# Nanobody edits against a DUF2132 domain-containing protein

The target is a DUF2132 domain-containing protein from Candidatus Nitrospira nitrificans.

Target sequence: MNQPRSMTHPRDPLHGMTLETIITTLVARHGWAKLGARVPIRCFRHHPTIRSSLTFLRKTPWARKRVEQMFIAELP

Starting nanobody, numbered sequentially along the chain: EVQLVESGGGLVQAGGSLRLSCAASGRTDDIYAMGWFRQAPGKERTFVARISWSGDFTYYADSVKGRFTISRDNAKNTVYLQMNSLKPEDTAIYYCAAIVIDDGYRLSYYWGQGTQVTVSS

Predicted structure:
């Protein structure tokens, strides 16, 4: 195989990660306002909570992927 | 399952510019982000820039901010790294990477073969 899944990869930064930890981290990092500006979904803009956001994201694959993409792109 | 082909490397004088390309093929539906890493002789591979697959989110190493721009072509599975104001310290093999996540949040990296960038003073 000429494309191994991991060659000189650093430690997996998502080991043990959950969607809840991802959203909690993004909210702590950016706040709800910036998060809603970057990912414009209603649950981030109208009375946002971690719980309501998790409920929406678990039901909404396109939104979940968008949030996950933001998190991955920002990895150190 | 993902194949990456870099191009655009070469020799350039300090202060000059180069544009790297990375074409992705295969199972690209699972890609979450693509990026560039570089490896100077005798050193470890280090992060340069990353762009989300949607194109909305970018991130840069401090050493290249303001000089390098990562972008994605919507019509192609291709990511670009525009490198301006190049310095001898930018000399390295540049590797394209594609980042895939499975259901358990396990990261998998797919790597290209690398393209040499040499910046002469």
């Amino acid at each position: 195989m000429n494309q191994p899944r991991s060659m000189t990869h650093p430690r997996d930064p998502l080991h043990g990660m959950t969607l809840e930890t991802i959203i909690t981290t993004l909210v702590a990092r950016h706040g709800w306002a910036k998060l809603g500006a970057r990912v414009p979904i209603r649950c981030f803009r109208h009375h946002p909570t971690i719980r309501s956001s998790l409920t929406f994201l678990r039901k909404t694959p396109w939104a979940r992927k968008r949030v996950e993409q933001m998190f991955i792109a920002e990895l150190p | 399952e993902v194949q990456l082909v870099e191009s655009g490397g070469g020799l350039v004088q300090a202060g000059g510019s180069l544009r790297l390309s990375c074409a992705a093929s295969g199972r690209t539906d699972d890609i979450y982000a693509m990026g560039w890493f570089r490896q100077a002789p005798g050193k470890e591979r280090t992060f340069v820039a990353r762009i989300s697959w949607s194109g909305d989110f970018t991130y840069y190493a401090d050493s290249v901010k303001g000089r390098f721009t990562i972008s994605r072509d919507n019509a192609k599975n291709t990511v670009y790294l525009q490198m301006n104001s190049l310095k001898p310290e930018d000399t390295a093999i540049y590797y394209c990477a594609a980042i895939v996540i499975d259901d358990g949040y396990r990261l998998s990296y797919y790597w290209g073969q690398g393209t040499q960038v040499t910046v002469s003073s």

All structures and outcomes are computed predictions, and none has been checked by experiment.

Mutant 1. Phe57Ile/Leu107Asp edits two binder loops. In CDR2, Phe57 rests on target Arg38, Val39 and Met70; in CDR3, Leu107 lies against target Pro13 and Leu14 and makes a backbone hydrogen bond to Asp12. The mutant ranks lower than its parent, the starting design, and has no reliable binding pose. A carboxylate may suit the nonpolar Pro13 and Leu14 poorly, but its effect cannot be separated from the loss of the ring.

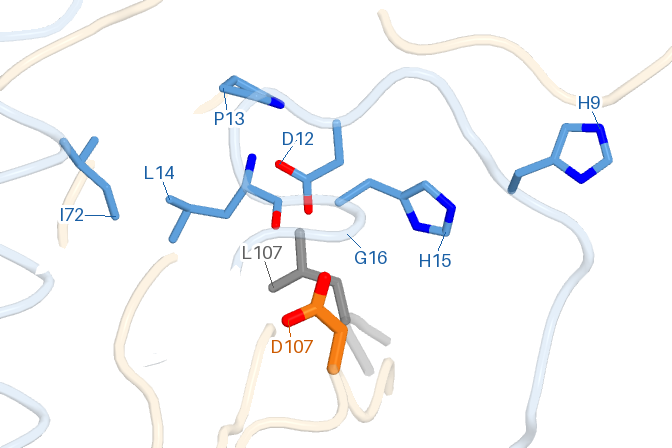
Leu107Asp near target Asp12, Pro13 and Leu14, with the old side chain gray, the new one orange and target residues blue. Throughout, dashed lines are the polar contacts of just the one model drawn; only those that persist from model to model count as bonds in the text.

Mutant 2. Tyr105Phe/Ser108Lys alters CDR3. Tyr105 contacts target Leu14, Met17, Thr18, Leu19, Ile22 and Glu68 and hydrogen-bonds to Arg64 and Glu68, while Ser108 grazes target Arg5. The pair is predicted to be damaging and is dropped. With the binder's placement uncertain, either the missing hydroxyl or the added positive charge could be responsible.

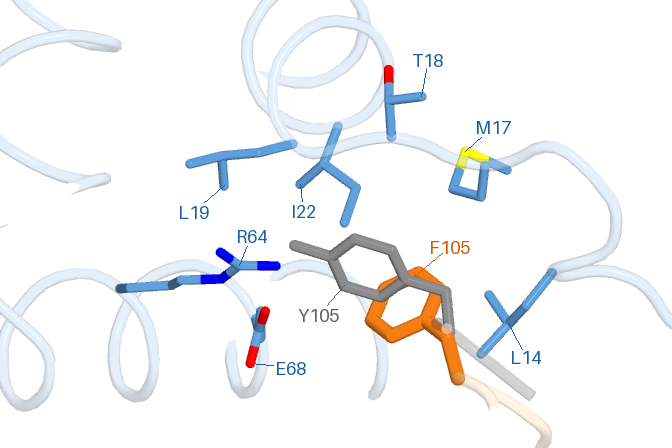
Tyr105Phe among target Met17, Leu19, Ile22, Arg64 and Glu68.

Mutant 3. Tyr59Arg replaces a CDR2 ring that lies against target Glu74 and Leu75. The mutant scores above the parent and takes its place. Arg59 contacts target Glu74 and Pro76 and hydrogen-bonds to the Leu75 backbone, and binder Ile101 gains contact with target Glu68. A long, positively charged hydrogen-bond donor probably suits this helix end, with its acidic side chain and exposed carbonyls.

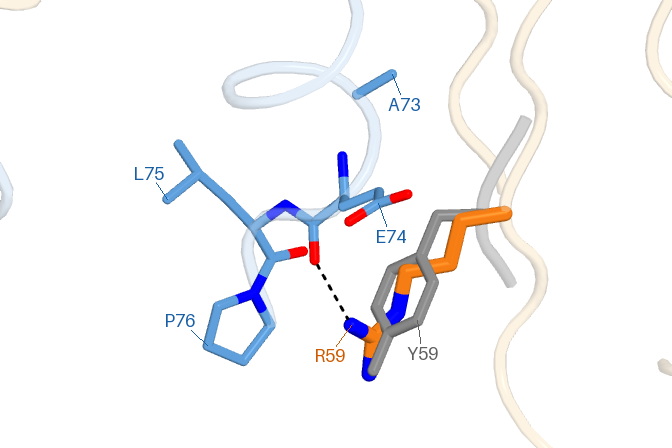
Tyr59Arg beside target Glu74, Leu75 and Pro76.

Mutant 4. Phe57Val/Val100Asp/Ile101Phe shrinks the side chain on target Arg38, Val39 and Met70 and changes two CDR3 residues. Val100 has no stable target contact, and Ile101 touches target Glu68. The mutant ranks far lower and is not kept. No dependable complex emerges to show which edit is at fault.

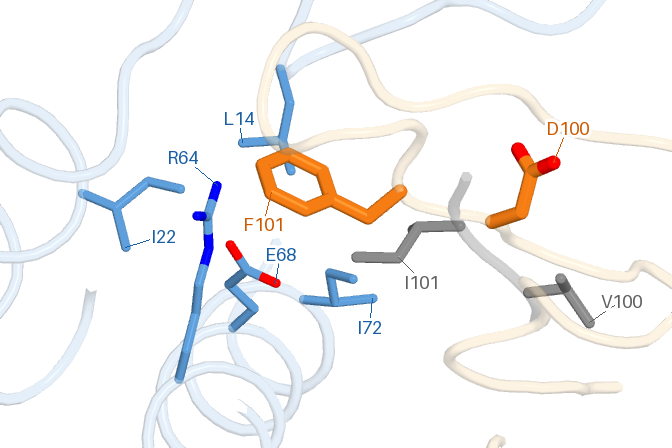
Val100Asp/Ile101Phe with target Ile22, Arg64, Glu68 and Ile72.

Mutant 5. Phe57Val/Ile101Phe again edits the residues facing target Met70 and Glu68, respectively, but leaves binder Val100 intact. It scores far below the parent, with no trustworthy pose. The aspartate is therefore not needed for the decline.

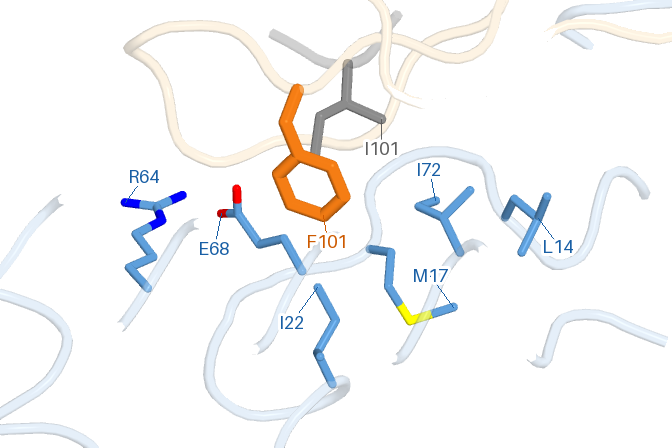
Ile101Phe near target Met17, Ile22, Glu68 and Ile72.

Mutant 6. Phe57Val alone removes the ring from target Arg38, Val39 and Met70. The edit is predicted to be severely damaging, and the binder cannot be placed with confidence. This is enough to account for the two preceding results. In the parent's pose, a short, branched valine probably cannot bridge these helical residues as a broad ring does.

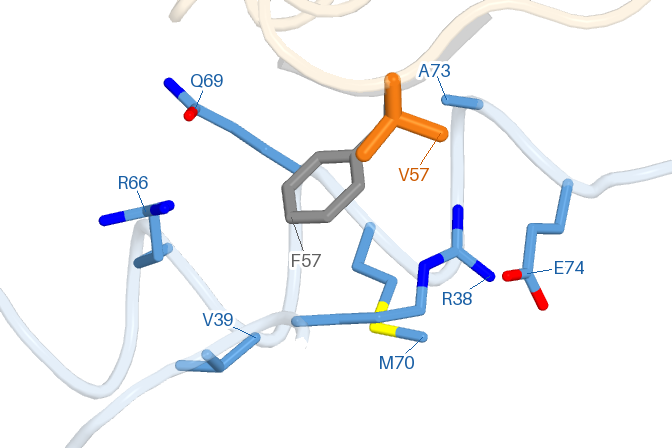
Phe57Val, laid onto the parent's pose, with target Arg38, Val39 and Met70.

Mutant 7. Val100Asp/Ile101Phe edits the noncontacting Val100 and its neighbor on target Glu68, with binder Phe57 retained. The mutant ranks about level with the parent, which stays. Phe101 reaches target Ile22, Glu68, Phe71 and Ile72, Asp100 finds no steady partner, and binder Tyr105 loses target Leu14. The ring appears to fit this largely nonpolar patch, although wider contact brings no net gain here.

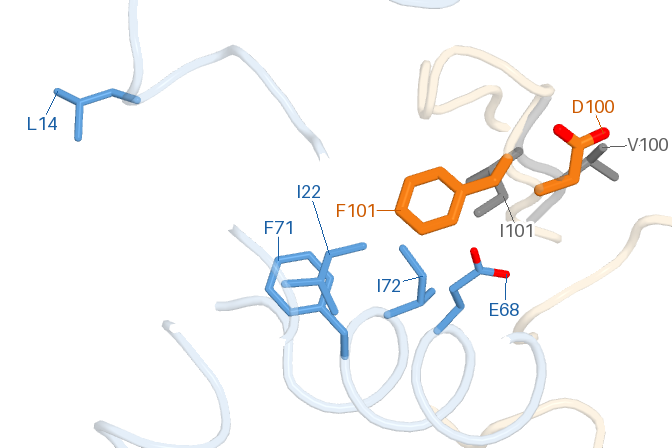
Val100Asp/Ile101Phe with target Ile22, Glu68, Phe71 and Ile72.

Mutant 8. Ser52Arg enlarges a small CDR2 residue that sits against target Gln69. The mutant is greatly inferior by the score and yields no credible pose. A likely explanation is that arginine has too little room so close to the target helix.

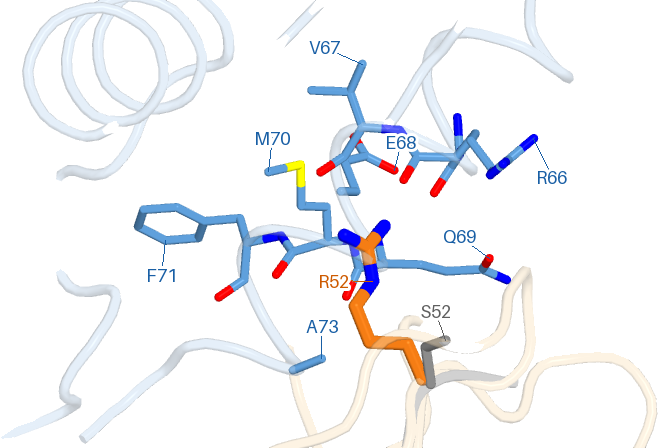
Ser52Arg, laid onto the parent's pose, near target Arg66, Gln69 and Met70.

Mutant 9. Tyr105Gly/Leu107Phe/Tyr110Phe reworks CDR3. Tyr105 covers the target patch around Leu19 and bonds to Arg64 and Glu68, Leu107 touches target Pro13 and Leu14, and Tyr110 has no lasting contact. The combination is predicted to be tolerated, without gain, and is not carried forward. In a shifted pose, Gly105 only brushes the target, while Phe107 lies along target Asp12, Pro13 and Leu14, with a backbone hydrogen bond to Asp12. Binder Phe57 and Tyr109 gain target Gln69 and His9, respectively, as binder Tyr32 and Ile101 lose interactions with target Glu68. The new contacts may offset the missing tyrosine.

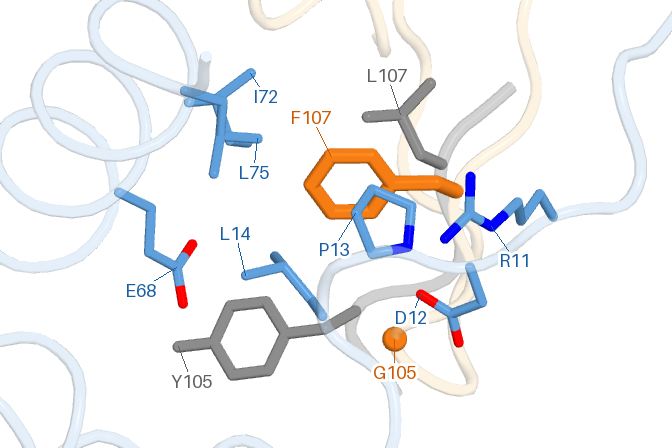
Tyr105Gly/Leu107Phe with target Asp12, Pro13, Leu14 and Glu68.

Mutant 10. Ile31Thr/Ile101Phe changes a CDR1 residue lacking stable contact and the CDR3 residue on target Glu68. The score is essentially unchanged, so the parent remains. Thr31 grazes target Lys65, and Phe101 meets target Ile22, Glu68 and Ile72. Binder Tyr32 gains target Ile72, and binder Ser54 adds a backbone hydrogen bond to target Gln69. Binder Tyr105 again loses target Leu14, possibly cancelling these gains.

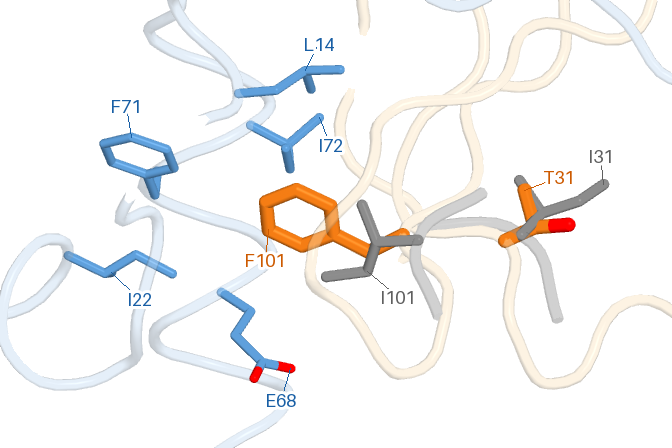
Ile31Thr/Ile101Phe with target Leu14, Ile22, Glu68 and Ile72.

Mutant 11. Phe57Met puts a flexible nonpolar chain in place of the ring on target Arg38, Val39 and Met70. It ranks far lower than the parent, and its binding geometry is unresolved. Hydrophobicity alone seems insufficient in this parent, which may depend on the ring's flat, rigid shape.

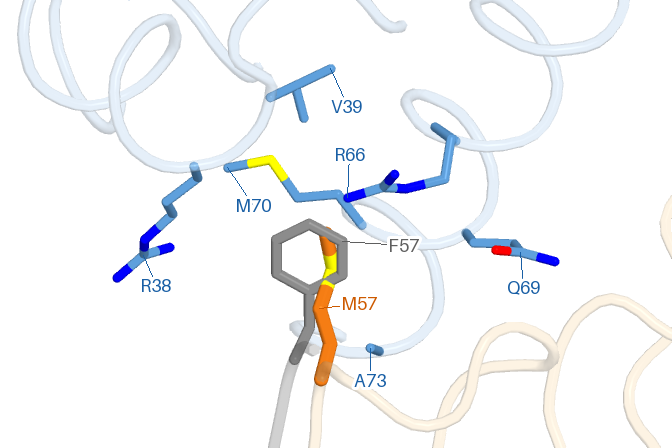
Phe57Met near target Arg38, Val39, Arg66 and Met70.

Mutant 12. Asp56Asn/Arg59Trp/Tyr105Glu edits three contact residues. Asp56 forms a salt bridge with target Arg66, Arg59 bonds to the target Leu75 backbone, and Tyr105 spans target Leu19, Ile22 and Glu68, among others. The mutant scores far below the parent and has no convincing pose. The lost charge pair, the bulky tryptophan or repulsion from target Glu68 could each contribute.

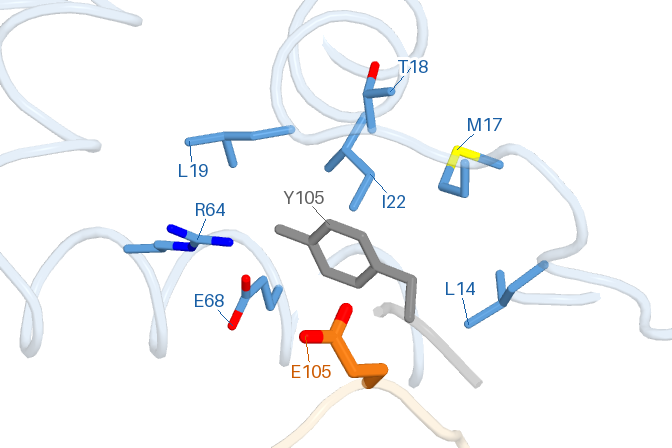
Tyr105Glu, laid onto the parent's pose, among target Leu19, Ile22, Arg64 and Glu68.

Mutant 13. Ile31Thr/Gly104Ser changes one residue each in CDR1 and CDR3, neither in steady contact with the target. The mutant is superior by the score and becomes the parent. Thr31 brushes target Lys65, Ser104 still has no partner, and binder Ser54 gains a backbone hydrogen bond to target Gln69. Mutant 10 has that bond too, so the contacts do not explain the gain; altered loop conformation is one possibility.

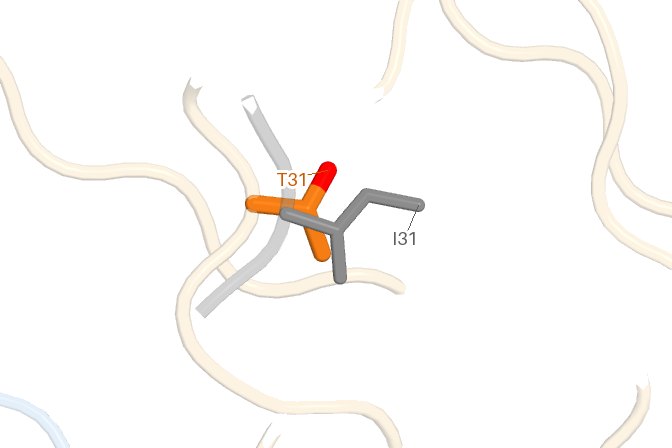
Ile31Thr, with no target residue near enough to draw.

Mutant 14. Trp53Leu/Val100Asp/Ile101Phe edits three lightly engaged positions. In this parent, CDR2 Trp53 skims target Gln69, Val100 has no stable contact, and Ile101 only just reaches target Leu14 and Ile72. The set is predicted to be advantageous and is carried forward. The binder shifts, with Leu53 settling on target Gln69 and Phe101 on target Ile22, Glu68, Phe71 and Ile72. Asp100 forms a salt bridge with target Lys65, despite lying near the like-charged Glu68. Binder Leu107 gains target Ile72 and Leu75, while binder Asp29 and Tyr32 release target Lys65 and the tyrosine loses its bond to target Glu68. Since the CDR3 pair is neutral in mutant 7, the benefit plausibly involves Leu53 or the changed parent.

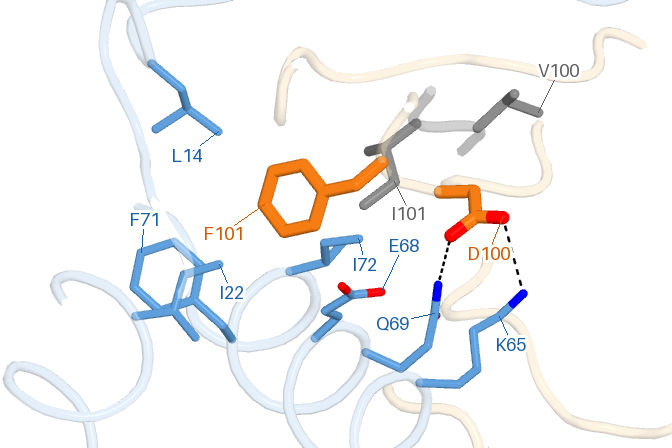
Val100Asp/Ile101Phe with target Ile22, Lys65, Glu68, Phe71 and Ile72.

Mutant 15. Phe101Leu replaces the ring lying on target Ile22, Glu68, Phe71 and Ile72. The mutant scores on a par with the parent, and Phe101 is retained. Leucine keeps only target Glu68 and Ile72, which suggests that the ring's extra reach adds little.

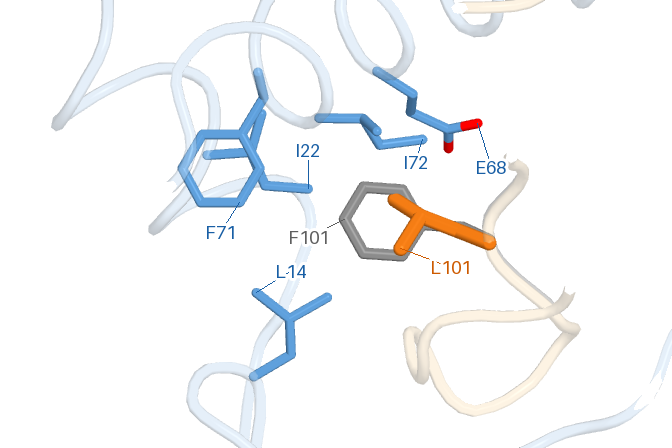
Phe101Leu beside target Ile22, Glu68, Phe71 and Ile72.

Mutant 16. Asp30Ser removes a CDR1 charge that has no regular contact with the target. The mutant ranks higher and becomes the parent. Ser30 makes no steady contact either, so direct interactions offer no explanation. An effect on loop shape or overall charge is possible.

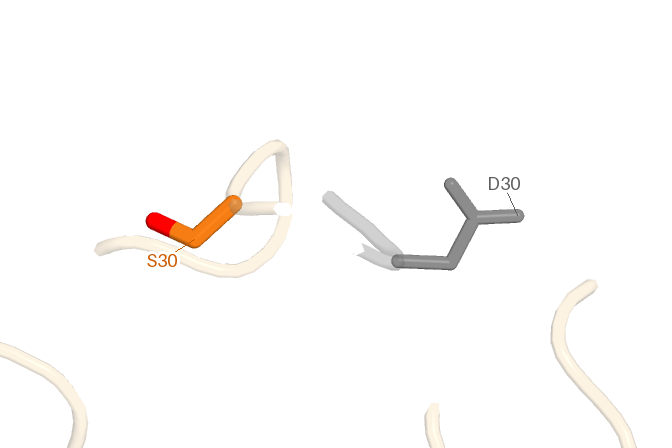
Asp30Ser, with the old binder laid onto the new pose and no target residue near enough to draw.

Mutant 17. Phe57Val is applied to a parent whose ring now rests on target Arg38, Arg66 and Met70. The edit is predicted to be tolerated but offers no gain, and Phe57 stays. The pose changes, leaving Val57 in marginal contact with target Ala73 and Glu74. Binder Ala33 and Ile99 gain backbone hydrogen bonds to target Gln69, and Ala33 trades target Ile72 for Ala73. Binder Thr31 loses its bond to target Lys65, and binder Ser52 leaves target Gln69. Unlike mutant 6, this design apparently has an alternative fit that does without the ring.

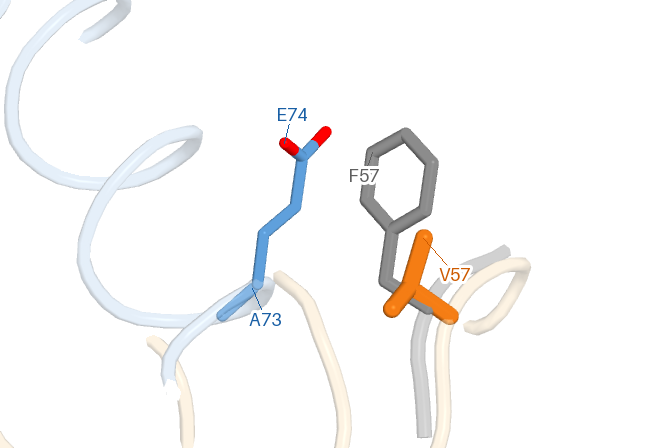
Phe57Val near target Ala73 and Glu74, with the old binder laid onto the new pose.

Mutant 18. Tyr32Ile/Arg59Tyr edits CDR1 and restores a starting CDR2 residue. Tyr32 grazes target Gln69, whereas Arg59 contacts target Glu74, Leu75 and Pro76 and bonds to the Leu75 backbone. The mutant is far inferior by the score. In a shifted pose, Ile32 meets target Glu68, Gln69 and Ile72, but Tyr59 keeps only target Glu74. Despite some gains elsewhere, binder Thr31 and Leu53 lose backbone hydrogen bonds to target Lys65 and Gln69, respectively. A cost from losing arginine would agree with mutant 3, although neither edit is isolated here.

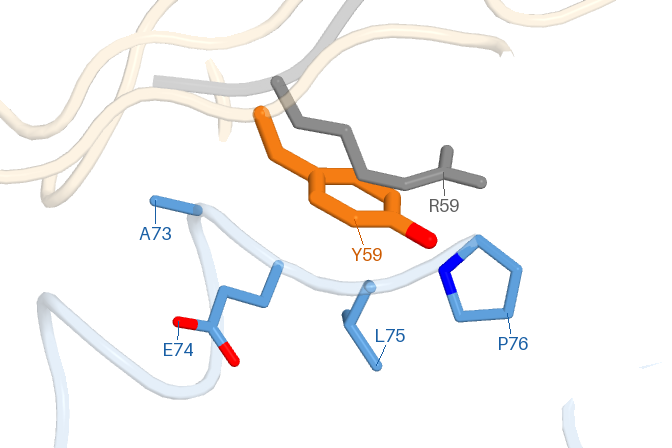
Arg59Tyr beside target Glu74, Leu75 and Pro76.

The best design is mutant 16, which carries Asp30Ser/Ile31Thr/Trp53Leu/Tyr59Arg/Val100Asp/Ile101Phe/Gly104Ser. It ranks far higher than the starting nanobody, and its interface is predicted with confidence.

Final sequence: EVQLVESGGGLVQAGGSLRLSCAASGRTDSTYAMGWFRQAPGKERTFVARISLSGDFTRYADSVKGRFTISRDNAKNTVYLQMNSLKPEDTAIYYCAAIDFDDSYRLSYYWGQGTQVTVSS

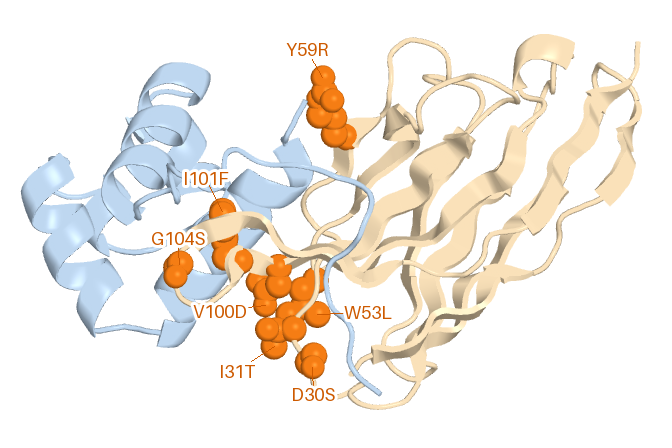
The final complex, with the target pale blue, the binder pale orange and side chains that differ from the start as orange spheres.

The predictions favor a binder that follows the target helix from Lys65 to Glu74 and holds the tail beyond it. In CDR2, this means arginines at 50 and 59 bonding to the target backbone around Leu75, a small residue at 52 against target Gln69, and a phenylalanine at 57 over target Arg38 and Met70. Aspartates at binder positions 56 and 100 pair with target Arg66 and Lys65, respectively. In CDR3, nonpolar side chains at 99, 101 and 107 gather around target Ile72, with leucine or phenylalanine serving at 101, while binder Tyr105 covers the target patch around Met17 and Ile22. Binder Ser30 is favored without any steady contact, whereas Thr31, Leu53, Asp100 and Ser104 are supported only in combinations.

The predictions argue against arginine at binder position 52, a return to tyrosine at 59 and, less directly, acidic residues at 105 or 107. Replacing binder Phe57 or Tyr105 is risky, being tolerated only in mutants where the modelled pose shifts and other contacts form.